Client: A tryptophan on a loop stands out at this site on the target, a bacterial DUF192 domain-containing protein. I have an 84-residue helical minibinder to start from.

The target sequence is: MQTTTLTTADGTLVCSSCLLAIRPWQRLRGLLGRSGLAAGEGMYFRPAGSIHMFFMRFAIDAIFLDRDLNVIDVERGLQPWKMASRRGAKVVIEVADGAAAGVQTGDRLVLGTIEG

The starting binder is: NDEDEDVEEARYQSLFVLAILASVPGQKERLLRAMRANGAAPRRIRFVERLLANPEFLRLARSDPKDEERKYRRFRRRHPEIFQ

Backbone model:
């Protein structure tokens, strides 16, 4: 699975190793089966407008973005067995619980060089 | 409608994974309770319930993943009442 970095437009690092879930089966598996995310790990889901945490084993922060990667909103500490969505979202990025602390509505995110 | 079809196709692989996970005893009921607790529409809850109750769908979910799109479309054609 390809990876990239994720930063805010002003250069703040959000995710140093963000997995790209751009094929259908990558989006389906997501983070299922894992016991957690390491520091700097995340997963980028495109296309995606919603997220469910069914069968998940740990909480995450979910960043909801439009097609141009403008942050619509952040669902912080989304717990296992919960759902979340935001109107207009075309991309969802999942990062470790607390890792989106520097991300706010209206920020624009930037993907780095794709590795893999 | 093209967007609806794209969303439907992306979701079929998620539905197969959910069917496998929900096949563990007690997990189907847990999933349905979680959907209700999250405010999922009753018709969506019924859809998931009917789908997970269908033994053919579970069998397809456990089969070779290489043909998941074809498996889903065939199942949908044979079971239109589930997809109303």
């Amino acid at each position: 699975m390809q990876t990239t970095t994720l930063t805010t437009a002003d250069g703040t690092l959000v995710c140093s190793s963000c997995l790209l879930a751009i094929r259908p089966w990558q989006r389906l598996r997501g983070l299922l089966g894992r016991s957690g995310l390491a520091a700097g790990e995340g997963m980028y889901f495109r296309p995606a407008g919603s997220i469910h945490m069914f069968f998940m084993r740990f909480a995450i922060d979910a960043i909801f973005l439009d097609r141009d990667l403008n942050v619509i909103d952040v669902e912080r500490g989304l717990q296992p067995w919960k759902m979340a969505s935001r109107r207009g979202a075309k991309v969802v990025i999942e990062v470790a619980d607390g890792a989106a602390a520097g991300v706010q509505t209206g920020d624009r995110l930037v993907l780095g060089t794709i590795e893999g | 409608n093209d967007e609806d079809e794209d969303v439907e196709e992306a979701r079929y692989q998620s539905l197969f994974v959910l069917a496998i996970l929900a096949s563990v005893p007690g997990q189907k009921e847990r999933l349905l309770r979680a959907m209700r607790a999250n405010g999922a529409a009753p018709r969506r809850i019924r859809f998931v319930e009917r789908l997970l109750a269908n033994p053919e769908f579970l069998r397809l979910a456990r089969s070779d993943p290489k043909d998941e799109e074809r498996k889903y479309r065939r199942f949908r054609r044979r079971h239109p009442e589930i997809f109303q």

Consultant: That tryptophan is the target's W81, which shares the site with F54 and F55. Every structure here is a prediction, and every verdict on binding is computed from its interface, not measured. Each trial changes the binder and is compared with the parent sequence, the best design up to that point.

Client: What do R30E and L31R do in helix 2?

Consultant: The variant is expected to be a weaker binder. In the parent sequence, R30 lies against target W81, and L31 against target F54 and F55. No reliable pose emerges afterward. A charge probably suits that phenylalanine surface poorly, though R30E could also contribute.

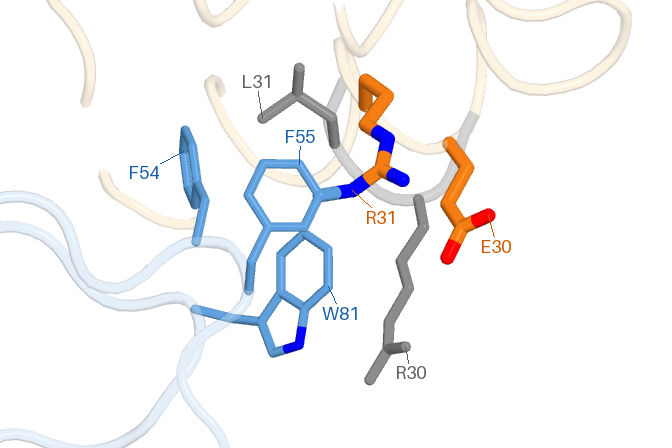
L31R and R30E beside target F54, F55 and W81, with old side chains gray, new ones orange and target residues blue. Throughout, dashed lines are the polar contacts of just the one model drawn; the discussion ignores those that don't recur across predictions.

Client: How about A10I with R30Y?

Consultant: Weaker binding is predicted. A10, in helix 1, only grazes target R27 and L28. Tyrosine might in principle stack on target W81, but the model cannot place this variant confidently, leaving the cause open.

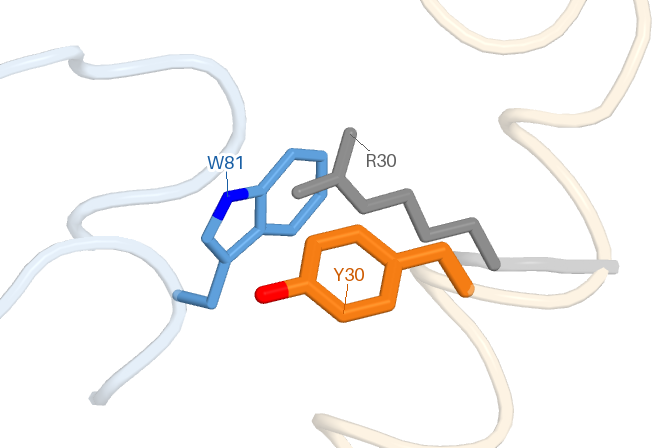
R30Y beside target W81.

Client: And R30F with A34L?

Consultant: I expect a weaker binder, with no dependable pose. The small A34 nestles against target F54 and W81, so leucine may crowd them, particularly with a new ring nearby.

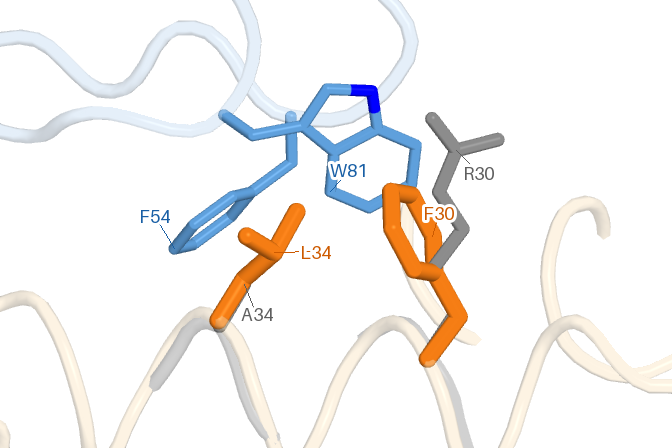
A34L and R30F, overlaid on the earlier pose, with target F54 and W81.

Client: What about A10L and L31K?

Consultant: This pair is also expected to bind more weakly. Its placement is uncertain, but lysine, like arginine, would bring a charge to where leucine meets the target's phenylalanines.

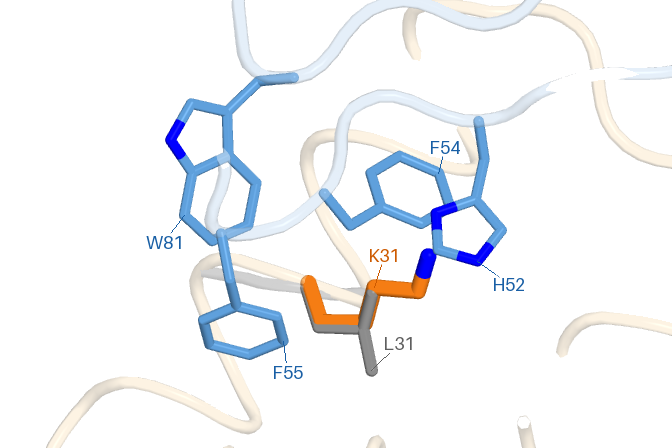
L31K, overlaid on the earlier pose, with target H52, F54, F55 and W81.

Client: What follows from Q13M and L31Y?

Consultant: A weaker binder is the prediction. Q13 originally rests on target P24 and L28, and the variant finds no convincing pose. Tyrosine is uncharged, so position 31 may need leucine's shape as well as its hydrophobicity, although Q13M confounds that reading.

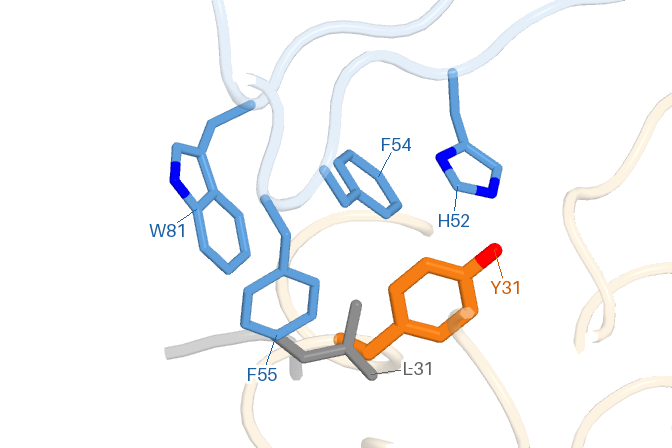
L31Y among target H52, F54, F55 and W81.

Client: How do E3D and R30L fare?

Consultant: The result is expected to be a much stronger binder and becomes the parent sequence. E3 has no lasting contact, whereas D3 forms a salt bridge with target R67 and touches target K90. L30 keeps the contact with target W81. Elsewhere, binder V7 reaches target K90, and binder S14 hydrogen-bonds to target H52. Better anchoring of helix 1 is a plausible explanation.

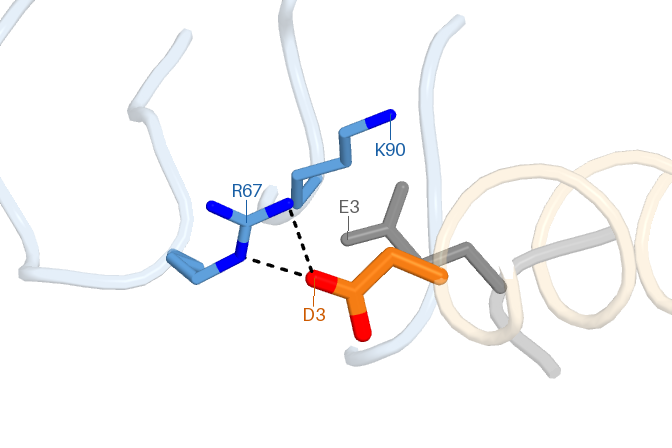
E3D with target R67 and K90, the old binder overlaid on the new pose.

Client: And L30R with L52T?

Consultant: This is expected to be a stronger binder, and both replacements carry forward. The restored arginine lies on target W81, as leucine does, so the earlier gain apparently does not require L30. Position 52, in helix 3, has no steady target contact either way. The contacts don't explain the improvement.

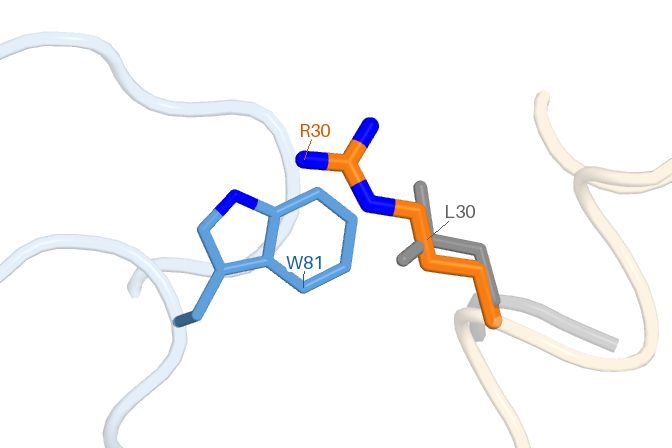
L30R beside target W81.

Client: What happens with A22M and E69Q?

Consultant: Predicted binding is much weaker. A22 just brushes target F55, while E69, in helix 5, rests on target W25. Added bulk or lost charge could be responsible, but there is no trustworthy pose to consult.

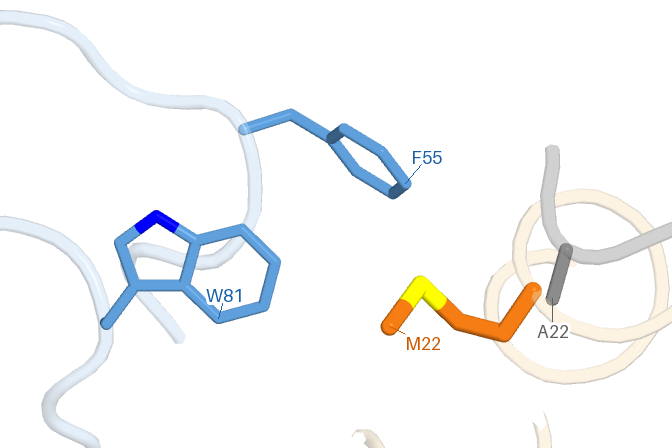
A22M near target F55 and W81.

Client: How about D3E and L21F?

Consultant: Expected binding is about unchanged, so the parent sequence stays. E3 keeps the salt bridge to target R67 and adds one to target R46. F21 retains leucine's contacts with target L28 and F55 and reaches R29 and L32. However, binder K66 loses its backbone hydrogen bond to target R29, and binder Y72 leaves target W25. Gains and losses may cancel.

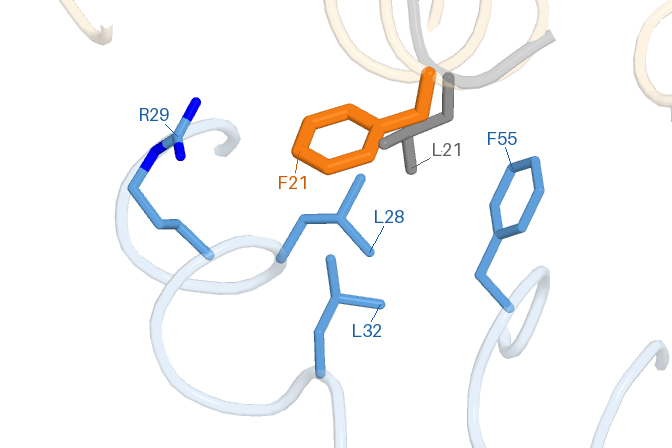
L21F with target L28, R29, L32 and F55.

Client: What do A22G and A40K give?

Consultant: They give what is expected to be a far weaker binder. G22 still skims target F55, and K40, in a loop, turns a glancing contact with target M83 into a fuller one. Despite gains elsewhere, binder D3 and D4 lose their salt bridges to target R67 and K90. Glycine may loosen helix 1, weakening that anchor.

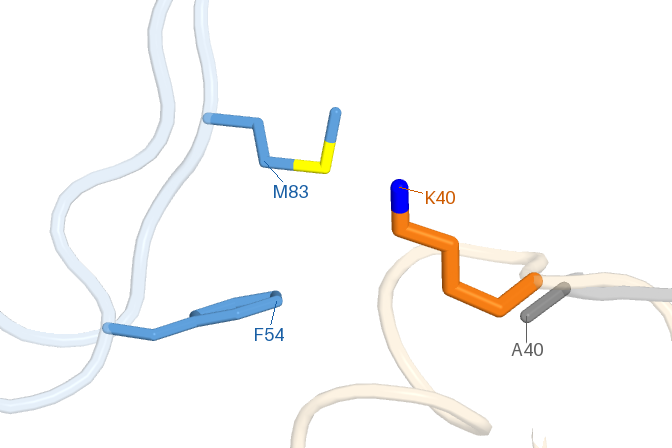
A40K with target F54 and M83, the old binder overlaid on the new pose.

Client: And A34Q with E68Y?

Consultant: I expect much weaker binding, and no clear pose forms. Glutamine adds size and polarity beside target F54 and W81. Tyrosine removes the charge behind the salt bridge from E68 to target R29. Either could hurt.

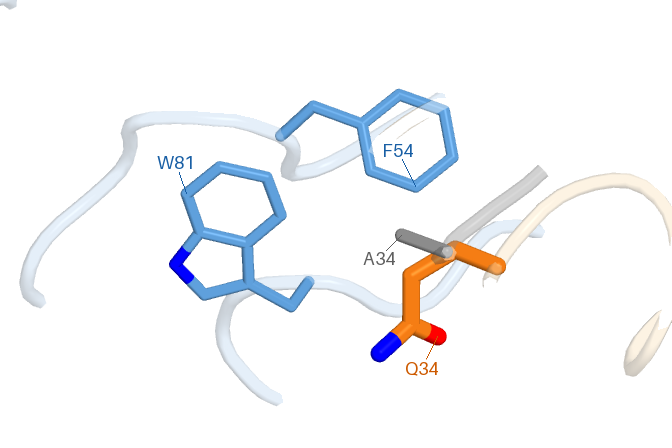
A34Q, overlaid on the earlier pose, with target F54 and W81.

Client: What about V7A and E69P?

Consultant: A much weaker binder is predicted. V7 sits against target P47, A48 and K90, but alanine holds none of them. Binder D6 also leaves target P47, and binder Q13 and S14 leave target P24. P69 still touches target W25, though proline removes a charge and may distort helix 5.

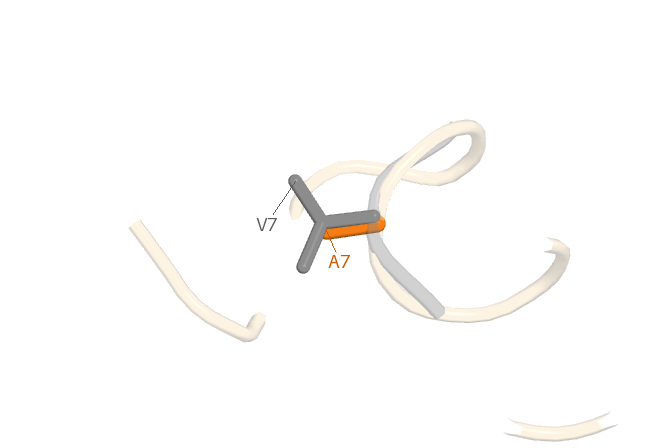
V7A, with the old binder overlaid on the new pose and no target residue close enough to draw.

Client: How do V24L and E68D turn out?

Consultant: The variant is expected to be a stronger binder and becomes the parent sequence. Binder position 24, in a loop, stays off the target. D68 preserves glutamate's contact with target W25 and salt bridge to target R29. Binder L21 gains target L32, while binder K66 loses its backbone hydrogen bond to target R29. A subtle reseating may help, but neither replacement can be credited alone.

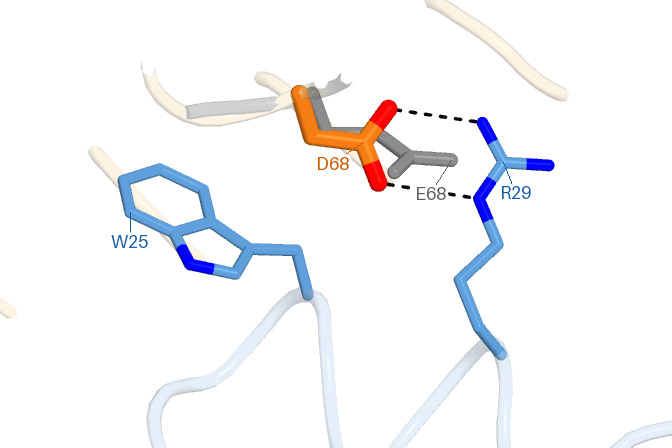
E68D with target W25 and R29.

Client: What comes of D6L and A34W?

Consultant: Binding is expected to be far weaker. D6 normally touches target P47, and A34 fits against target F54 and W81. The variant has no credible pose, perhaps because tryptophan is too large for alanine's space.

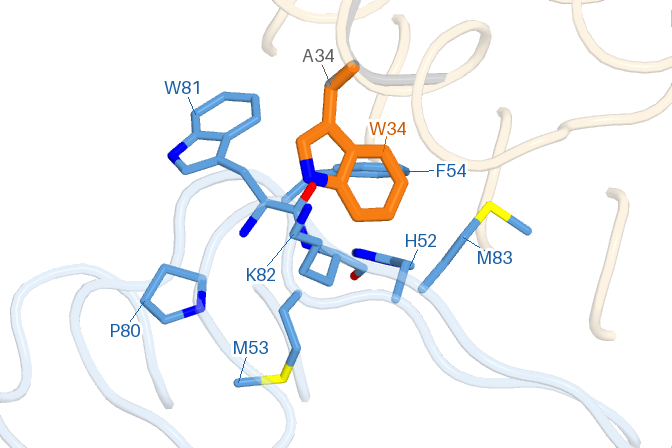
A34W, overlaid on the earlier pose, with target H52, M53, F54, P80, W81, K82 and M83.

Client: And R11Q with S14F?

Consultant: This is predicted to be a much weaker binder. Q11 hydrogen-bonds to target S50, which arginine hardly reaches. F14 spreads across target P24, R27, F45 and H52, but gives up serine's hydrogen bond to H52. That loss, or the ring's bulk, may outweigh the added contact.

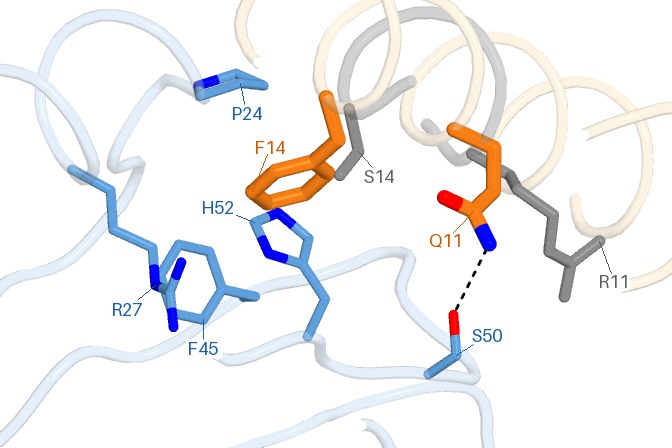
S14F and R11Q with target P24, R27, F45, S50 and H52.

Client: How about V17G and E69K?

Consultant: Expect a far weaker binder. Valine covers target W25 and L28, whereas glycine scarcely reaches L28, and binder L21 loses that residue too. K69 stays on target W25 but cannot keep glutamate's salt bridge to target R23. Both thinner packing and reversed charge are plausible costs.

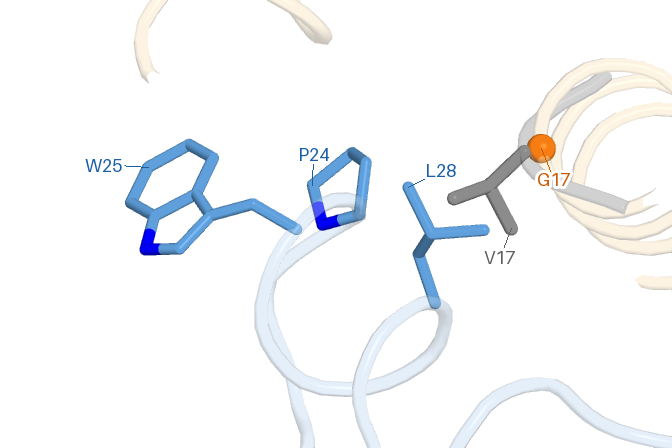
V17G with target P24, W25 and L28.

Client: What do N38L and E69Q do?

Consultant: The prediction is much weaker binding. L38 touches target F54, K82 and M83, but its side chain cannot make asparagine's hydrogen bonds to the backbone of target W81 and M83. Q69 keeps target W25 and loses the salt bridge to target R23. The salt bridges from binder D3 and D4 also disappear. Extra packing seems a poor exchange for these polar links.

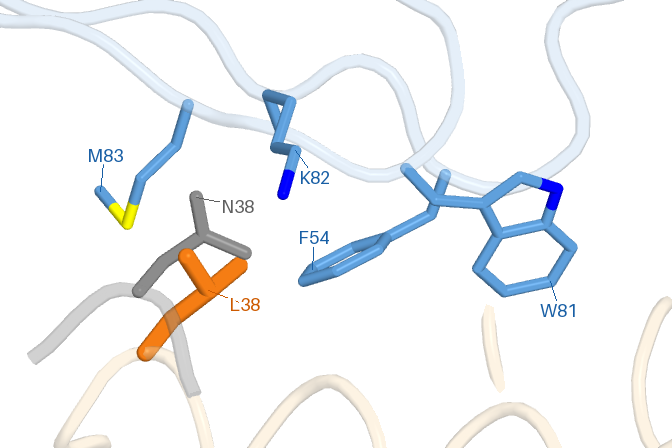
N38L with target F54, W81, K82 and M83.

Client: And D6F with A40D?

Consultant: Expected binding is about the same, so neither is kept. F6 touches target P47 as aspartate does, D40 settles against target M83, and binder A10 loses target P47. Tolerance of a hydrophobic side chain at position 6 suggests that A34W is the larger problem in its pairing with D6L.

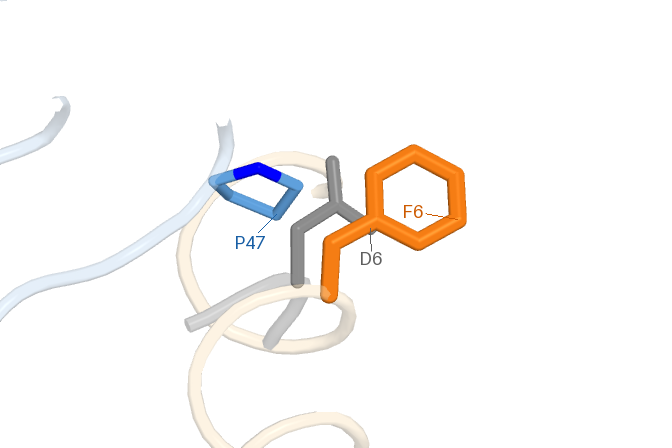
D6F beside target P47.

Client: Which design comes out best overall?

Consultant: The one carrying E3D, V24L, L52T and E68D, with R30 restored. It is expected to be a much stronger binder than the start, and its predicted interface is confident.

Its sequence is: NDDDEDVEEARYQSLFVLAILASLPGQKERLLRAMRANGAAPRRIRFVERLTANPEFLRLARSDPKDDERKYRRFRRRHPEIFQ

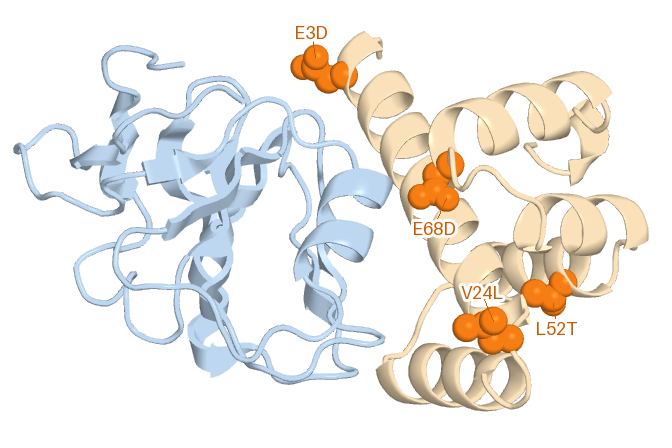
The final complex, with the target pale blue, the binder pale orange and side chains that differ from the start as orange spheres.

Client: What does this target want from a binder?

Consultant: The predictions favor a hydrophobic center with acidic anchors around it. Binder V17, L18, L21, L31 and M35 together cover target W25, L28, L32, F54 and F55, while V7 supports helix 1 at target A48. A small alanine at position 34 and arginine or leucine at 30 suit target W81. Binder S14 supplies a hydrogen bond to target H52, and N38 bonds to the target backbone. Acids at 3, 4, 68 and 69 pair with target R67, K90, R29 and R23, respectively.

Because the replacements come in pairs, the cautions are inferences. The predictions disfavor charge or tyrosine at 31, bulk at 14 or 34, leucine at 38, trimming the valines at 7 or 17, replacing A22, and removing the negative charge at 68 or 69.